# Reading a minibinder interface on a Brassica BTB domain-containing protein

The starting design was a helical minibinder of 74 residues, which laid two helices against a largely helical surface of its target, a BTB domain-containing protein from Brassica. Everything said here about structures and binding outcomes comes from computational prediction, not measurement.

Target sequence: MTTQTNVEVFTHGLVKVLKEQWRVDVWLMPSHNNDGDELIAAHKIILAARSKVFATMFESDKIKNWTVHETITLSDLKREELEVFVEFCYAGECMPSEKLKKHAMSLYRASDKYEIPYLRDLCRNHIMSSINASNAVEILELSRLPLDKTLSEFANNYIEFHSSIIFPLDRFRT

Starting binder: SSVSAELEAKRASLIARLERLQREATAEKKRSGSADTLLRNMRTLEKLLIRVEAALGRESEAPRFAAFRRRFRQ

Folding the sequences together gives this model.
Amino acid sequence: MTTQTNVEVFTHGLVKVLKEQWRVDVWLMPSHNNDGDELIAAHKIILAARSKVFATMFESDKIKNWTVHETITLSDLKREELEVFVEFCYAGECMPSEKLKKHAMSLYRASDKYEIPYLRDLCRNHIMSSINASNAVEILELSRLPLDKTLSEFANNYIEFHSSIIFPLDRFRT
Amino acid sequence: SSVSAELEAKRASLIARLERLQREATAEKKRSGSADTLLRNMRTLEKLLIRVEAALGRESEAPRFAAFRRRFRQ
């Protein structure tokens, strides 16, 4: 059944508000932001609803001037990664999976830093589905802090069963 | 020689990752009482390191990481 659900309808309205920048109150600067690049606008209340880290960050605005726009630098996300991250805060499960797949490792790290467990779980699934000989050691590294036992076990099993192709040493024989 | 340089880079990377895991395992045991997952990660990377060092004809660094794991469990 492909009938649009009430959650999808509500989510499309939120994403529209984001895209139109209606009453935005925070501007996000990605890592390595070039001159001329537009900052990414968002709503503090949406970010705080998804992330305890943002909730704590914005809590210090106790006597609020909601008309004062704030710029926050997120030095750990490139522009495209930050755009997908912000869109997830509005769209959640309604976000197209290919956007998450493209940036799964970066968004996995961001989801941990900003404490968004559901995003972390979605990214883990995409990471596991994409494991191969060339990225397996990096995926094992990704799982160490914070410790992700599921991802770590998956990567260890992969490396153990495919050790001969992780570093294909036979091309060094002749 | 660029093949040998590639293997040397992989070796150096594995050693650096193992050294970081030693530090992290010590911290994790202090925090949670166990570092079993990180120790397994070390064993996995040690096996890869041995293979790379054998291809290079280099004496292995893996024994010092194995010695750490034995002391860690005592």
């Amino acid at each position: 059944m492909t009938t649009q659900t009430n959650v999808e309808v509500f989510t499309h309205g939120l994403v529209k508000v984001l895209k139109e920048q209606w009453r935005v109150d925070v501007w996000l600067m990605p890592s390595h932001n070039n001159d001329g690049d537009e900052l990414i606008a968002a709503h503090k209340i949406i970010l705080a609803a998804r992330s305890k880290v943002f909730a704590t960050m914005f809590e210090s605005d106790k006597i609020k001037n909601w008309t004062v726009h704030e710029t926050i630098t997120l030095s750990d996300l490139k522009r495209e990664e930050l755009e997908v991250f912000v869109e997830f805060c509005y769209a959640g499960e309604c976000m197209p999976s290919e956007k998450l797949k493209k940036h799964a490792m970066s968004l996995y790290r961001a989801s941990d830093k900003y404490e968004i467990p559901y995003l972390r779980d979605l990214c883990r699934n995409h990471i596991m589905s994409s494991i191969n000989a060339s990225n397996a050691v990096e995926i094992l590294e990704l799982s160490r802090l914070p410790l992700d036992k599921t991802l770590s076990e998956f990567a260890n099993n992969y490396i153990e069963f495919h050790s001969s192709i992780i570093f294909p040493l036979d091309r060094f024989r002749t | 020689s660029s093949v040998s340089a590639e293997l040397e880079a992989k070796r150096a990377s594995l050693i650096a990752r193992l050294e970081r895991l030693q530090r992290e395992a010590t911290a994790e045991k202090k925090r949670s009482g166990s570092a079993d997952t990180l120790l397994r990660n070390m064993r996995t990377l040690e096996k890869l390191l041995i293979r790379v060092e054998a291809a290079l004809g280099r004496e292995s660094e893996a024994p010092r990481f194995a010695a750490f794991r034995r002391r860690f469990r005592q």

Below, residues numbered above 100 belong to the target and all others to the binder. Binder helix 1 ran from the target's F172 and F167 toward the charged E141 and R144. Helix 2 ran back from L147, past L140, N156 and I159, to F167 and L169. Each trial mutated the parent sequence, meaning the best design up to that point.

## Trial 1: T44K

In helix 2, T44 hydrogen-bonded to N156 and lay against I159. The consequence of T44K was much worse predicted binding. The variant had no reliable placement on the target, so its contacts were unknown. A long, charged lysine may not have fitted the space that threonine filled. The mutation was dropped.

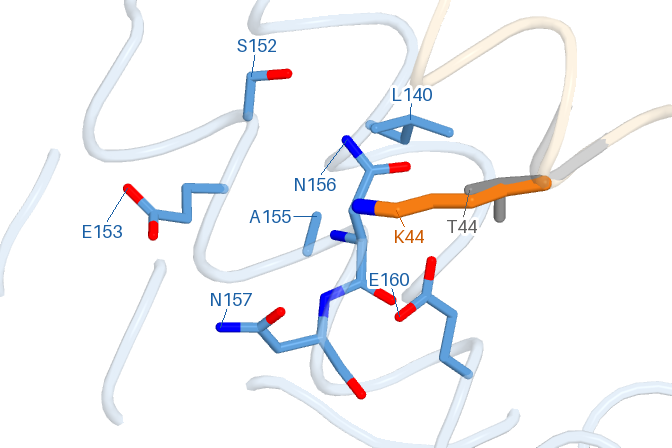
T44K laid onto the parent's pose, with the old side chain gray, the new one orange, and target L140, S152, E153, A155, N156, N157 and E160 blue. Dashes in these pictures mark polar contacts in a single prediction; only those that persist from model to model count as bonds in the text.

## Trial 2: R40Q

R40, in helix 2, touched N156, hydrogen-bonded to N157 and formed a salt bridge with E160. As a result of R40Q, predicted affinity decreased. The shorter, neutral glutamine only grazed N156 and E160. Binder K47 took up a salt bridge with E160, apparently without making up for the lost contacts. R40 stayed.

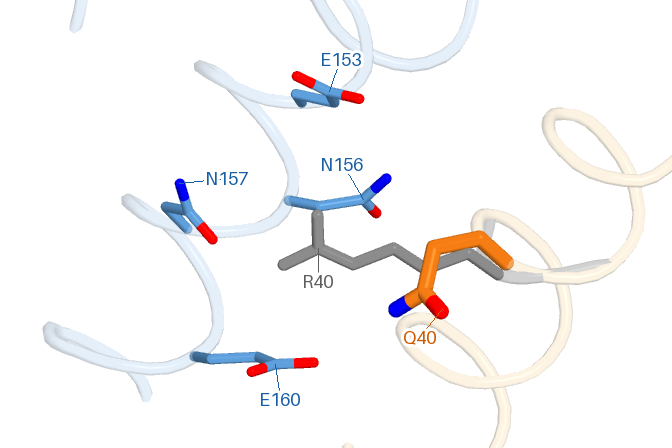
R40Q beside target E153, N156, N157 and E160.

## Trial 3: L48E

L48, in helix 2, rested against I159, I166 and F167. The L48E variant looked, in the prediction, like a far worse binder than the parent sequence and was discarded. No dependable pose emerged, but burying a carboxylate among these nonpolar residues was probably costly.

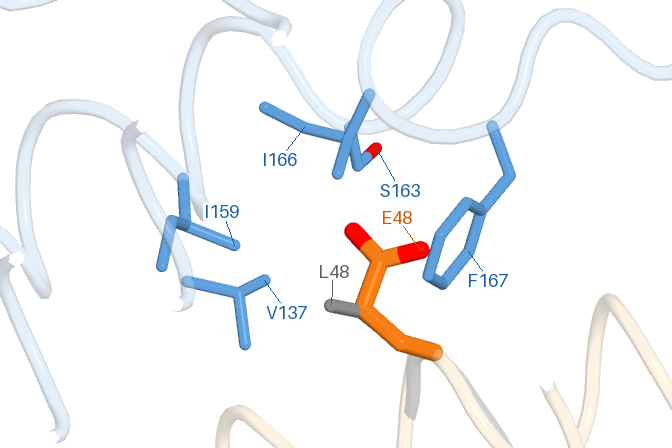
L48E laid onto the parent's pose, near target V137, I159, S163, I166 and F167.

## Trial 4: L48Y

Tyrosine next replaced the same leucine facing I159, I166 and F167. L48Y seemed to hurt predicted binding severely and was not kept. The complex again had no trustworthy arrangement. Tyrosine is uncharged, so its bulk or its hydroxyl may have been the obstacle.

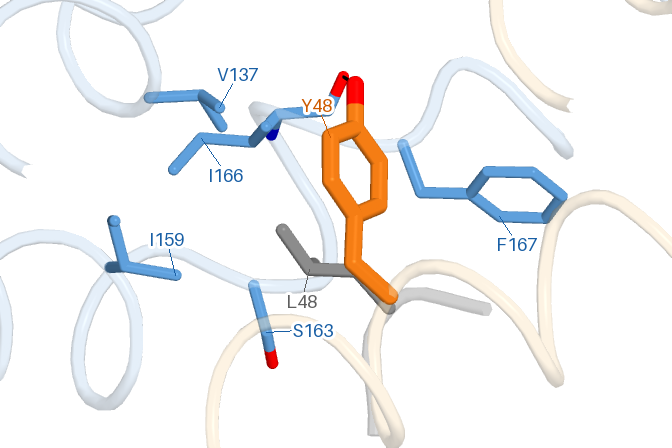
L48Y beside target V137, I159, S163, I166 and F167.

## Trial 5: K10E+L48I

K10, in helix 1, touched F167 at the edge of the patch covered by L48. Introduced into the binder, K10E+L48I left computed affinity about the same. Both new residues met F167, but I48 did not retain I159 or I166. T44 gained L140, while L14, R17 and A55 lost some packing. Isoleucine presumably preserved enough nonpolar character. The parent sequence stood.

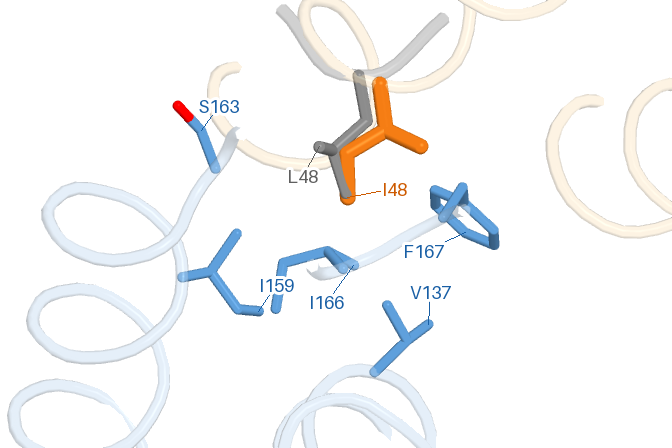
L48I beside target V137, I159, S163, I166 and F167.

## Trial 6: K10F+T37I

K10 lay against F167, and T37, early in helix 2, against the loop residue L147. With K10F+T37I, predicted binding improved. F10 nestled among V137, I166, P168 and F172, while I37 touched L147 and K149. E28 also reached L147, although V3 and L7 left F172 and L14 left F167. Added hydrophobic burial was a likely reason, but neither mutation could be credited alone. Both entered the parent sequence.

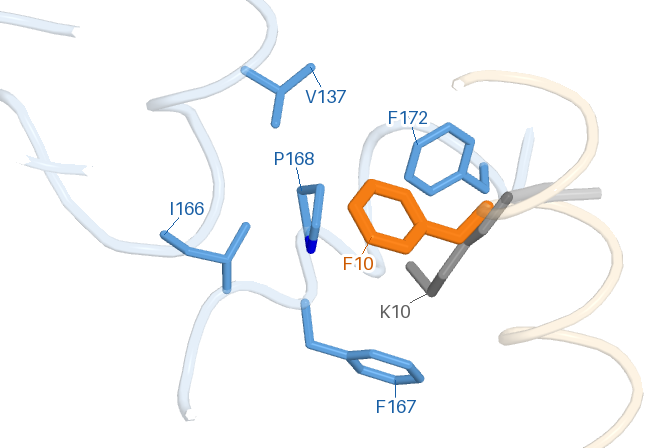
K10F among target V137, I166, F167, P168 and F172.

## Trial 7: N41L+R51Q

In helix 2, N41 touched L140 and hydrogen-bonded to S143, S152 and N156, while R51 lay along S163 and S164. As a result of N41L+R51Q, modelled affinity fell sharply. L41 met L140 and R144 but made no hydrogen bonds, Q51 scarcely reached S163, and F10 lost V137. Breaking the asparagine's polar network plausibly contributed, though the effects were not separated. Neither mutation was kept.

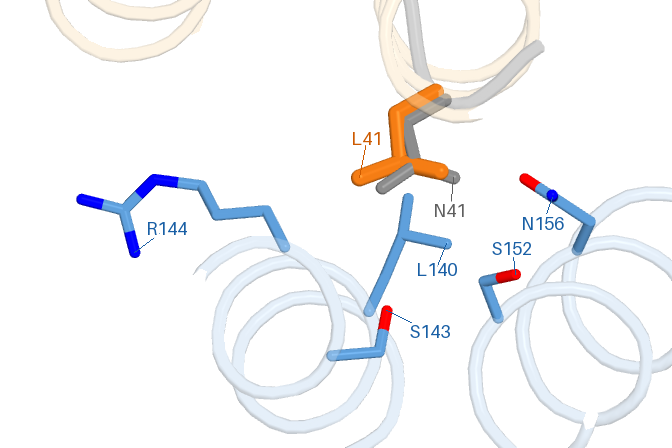
N41L among target L140, S143, R144, S152 and N156.

## Trial 8: F10W+R17D

In helix 1, F10 contacted V137, I166, P168 and F172, and R17 contacted V137 and E141. The F10W+R17D variant was predicted to be a worse binder than the parent sequence. W10 retained only I166 and P168, and D17 brought a negative charge close to E141. Repulsion, a poorer aromatic fit or both could explain the loss. The pair was set aside.

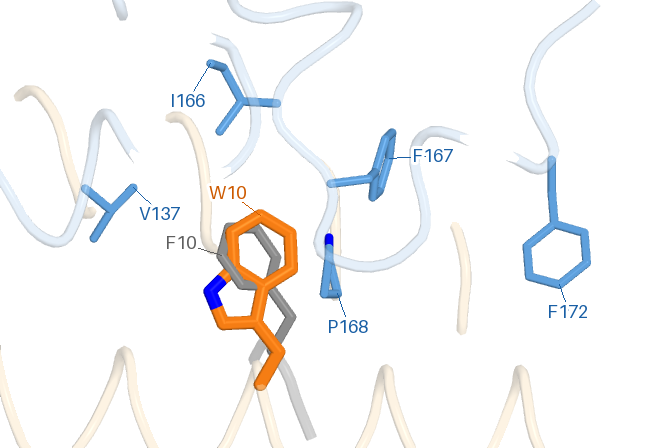
F10W among target V137, I166, F167, P168 and F172.

## Trial 9: F10Y+N41Y

Tyrosines replaced F10, in its nonpolar patch, and N41, the partner of S143, S152 and N156. F10Y+N41Y seemed to hurt computed binding greatly and was discarded. With no reliable pose, the cause remained uncertain. A ring may have crowded the small polar site at position 41, and the hydroxyl at position 10 may also have carried a cost.

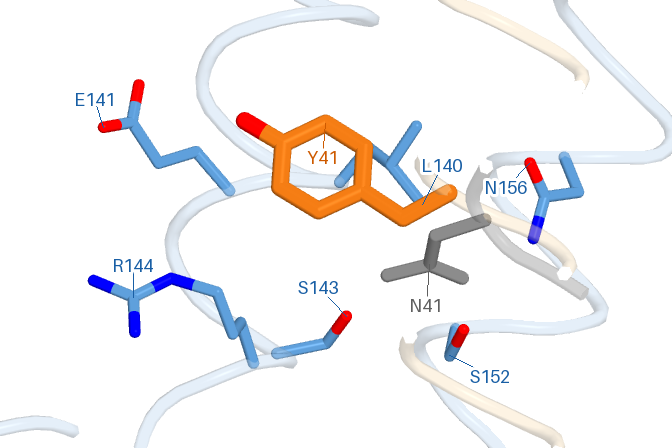
N41Y among target L140, E141, S143, R144, S152 and N156.

## Trial 10: L48Y

In the parent sequence carrying F10 and I37, L48 touched only I166. Introduced here, L48Y gave a badly compromised predicted affinity. Y48 met V137 and I166 and hydrogen-bonded to the I166 backbone, while F10 lost V137. Tyrosine had now fared poorly in both backgrounds, suggesting an awkward fit that a hydrogen bond could not repay. Leucine stayed.

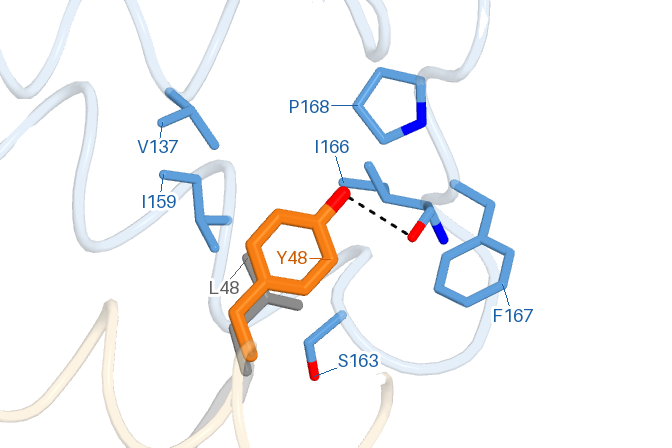
L48Y beside target V137, I159, S163, I166, F167 and P168.

## Trial 11: S13M

S13, in helix 1, touched F172. Under S13M, predicted binding held. Methionine reached V137 instead, while V3 met R171 and E6 formed a salt bridge with it. These exchanges apparently balanced out, and the parent sequence was unchanged.

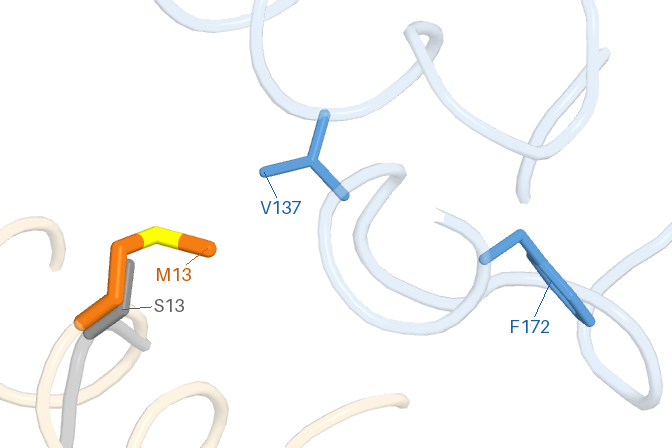
S13M near target V137 and F172.

## Trial 12: L7V+R40Y

L7, in helix 1, lay against F167, and R40 engaged N156, N157 and E160. After L7V+R40Y, expected affinity stayed about level. V7 only brushed P168, and Y40 rested on E153 and N156 without the salt bridge. Tyrosine may have supplied packing that glutamine had lacked, or L7V may have masked a loss. Neither was carried forward.

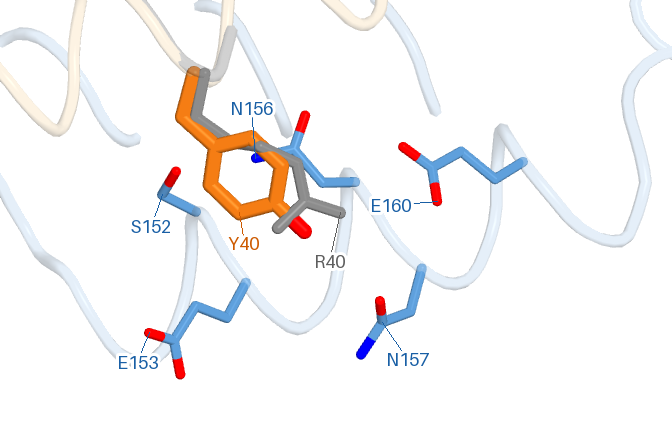
R40Y beside target S152, E153, N156, N157 and E160.

## Trial 13: L7A

Alanine replaced L7, which still touched F167. The L7A variant looked, as modelled, like a better binder than the parent sequence. A7 contacted both F167 and F172, V3 and E6 reached F172, and E6 formed a salt bridge with R171. The small side chain probably let this end of helix 1 settle closer to the target. L7A joined the parent sequence.

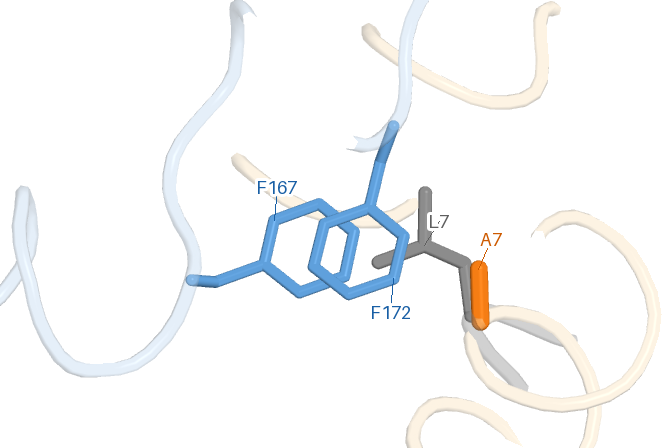
L7A beside target F167 and F172.

## Trial 14: R20W

R20, in helix 1, formed a salt bridge with E141 and lay against R144 despite their like charges. R20W seemed to hurt predicted binding. Tryptophan found no lasting contact, E24 lost its packing against R144, and N41 lost its hydrogen bond to S143. Arginine's favorable contacts had apparently outweighed the repulsion, and R20 stayed.

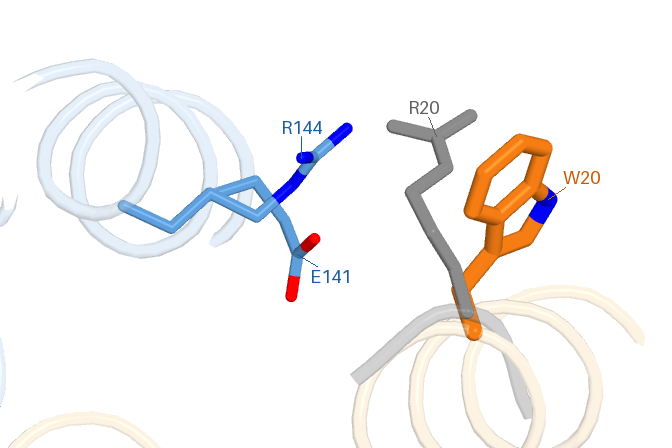
R20W near target E141 and R144.

## Trial 15: T44I

T44 now touched L140, N156 and I159 and hydrogen-bonded to N156 and E160. Introduced into the binder, T44I roughly conserved computed affinity. Isoleucine touched all the same residues without the hydrogen bonds, while L48 regained I159 and R40 paired with E153. Set beside T44K, this suggested that a compact, uncharged side chain mattered more than the hydroxyl. T44 was retained.

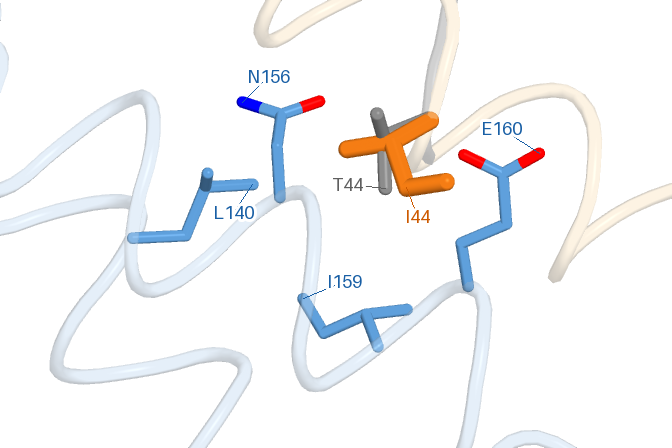
T44I among target L140, N156, I159 and E160.

## Trial 16: V3M

V3, at the start of helix 1, rested on F172. V3M had little consequence for predicted binding and was not adopted. M3 met R171, and F10 shifted from F167 to P168 and L169, while E6 lost F172 and A7 lost F167. This end of the interface seemed to allow comparable alternative arrangements.

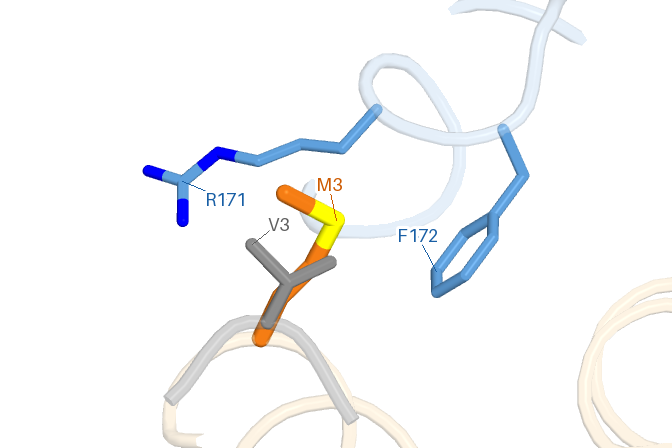
V3M near target R171 and F172.

## Trial 17: E28G

E28, late in helix 1, touched L147. Following E28G, modelled affinity held. Glycine made no persistent contact, suggesting that the glutamate had added little, perhaps because I37 and L38 also covered L147. The parent sequence stood.

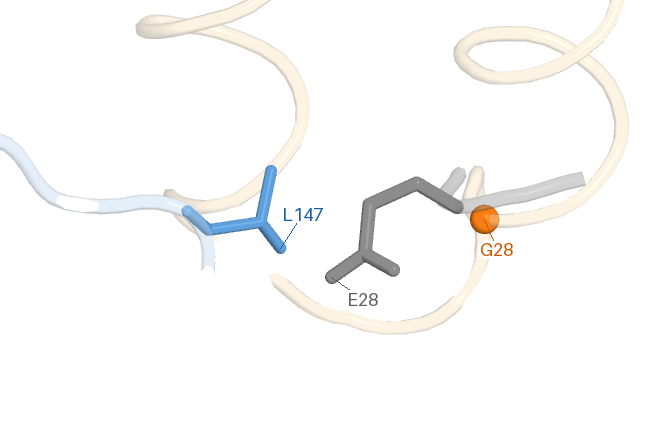
E28G near target L147.

## Trial 18: R40A+L45D

In helix 2, R40 touched N156 and paired with E160, while L45 lay against V137 and L140. The R40A+L45D variant was predicted to be a far worse binder than the parent sequence and was dropped. It could not be placed reliably on the target. A charge facing nonpolar residues and the removal of arginine's contacts were both plausible causes.

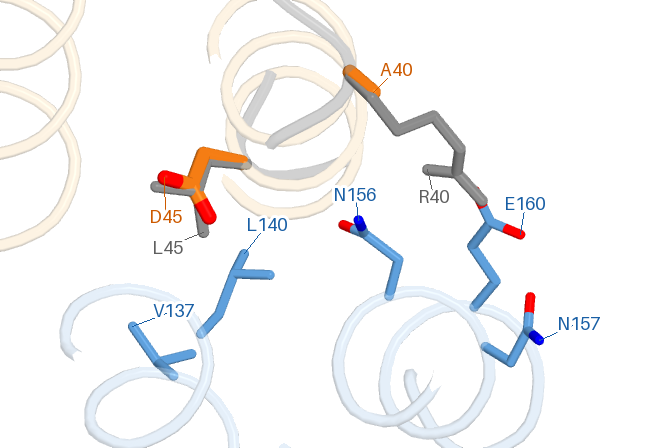
R40A+L45D laid onto the parent's pose, near target V137, L140, N156, N157 and E160.

## The final design and what the target favored

The best design carried L7A+K10F+T37I and was predicted to bind far better than the starting design.

Final binder: SSVSAEAEAFRASLIARLERLQREATAEKKRSGSADILLRNMRTLEKLLIRVEAALGRESEAPRFAAFRRRFRQ

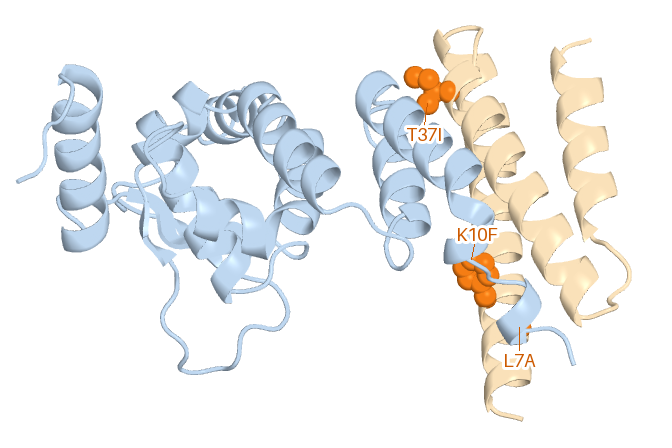
The final complex, with the target pale blue, the binder pale orange and the side chains that differ from the start as orange spheres.

The predictions favored closely fitted hydrophobic contacts. Near the target's F167 and F172, that meant a small alanine at binder position 7 and phenylalanine at 10, the latter supported only jointly with isoleucine at 37, beside L147. Aliphatic residues suited positions 45 and 48, facing V137, L140 and I166, and a compact threonine or isoleucine suited 44.

They also favored keeping the polar contacts: arginines at 17 and 20 beside E141, and asparagine at 41 among S143, S152 and N156, although the evidence for 17, 41 and 45 came only from paired mutations. Position 40 preferred arginine to glutamine near E160, with tyrosine tolerated alongside L7V. Positions 3, 13 and 28 accepted the substitutions tried.

The changes to avoid, by these predictions, were lysine at 44, glutamate or tyrosine at 48 and tryptophan at 20, and probably also an acid at 17 or 45 and a bulkier replacement for N41.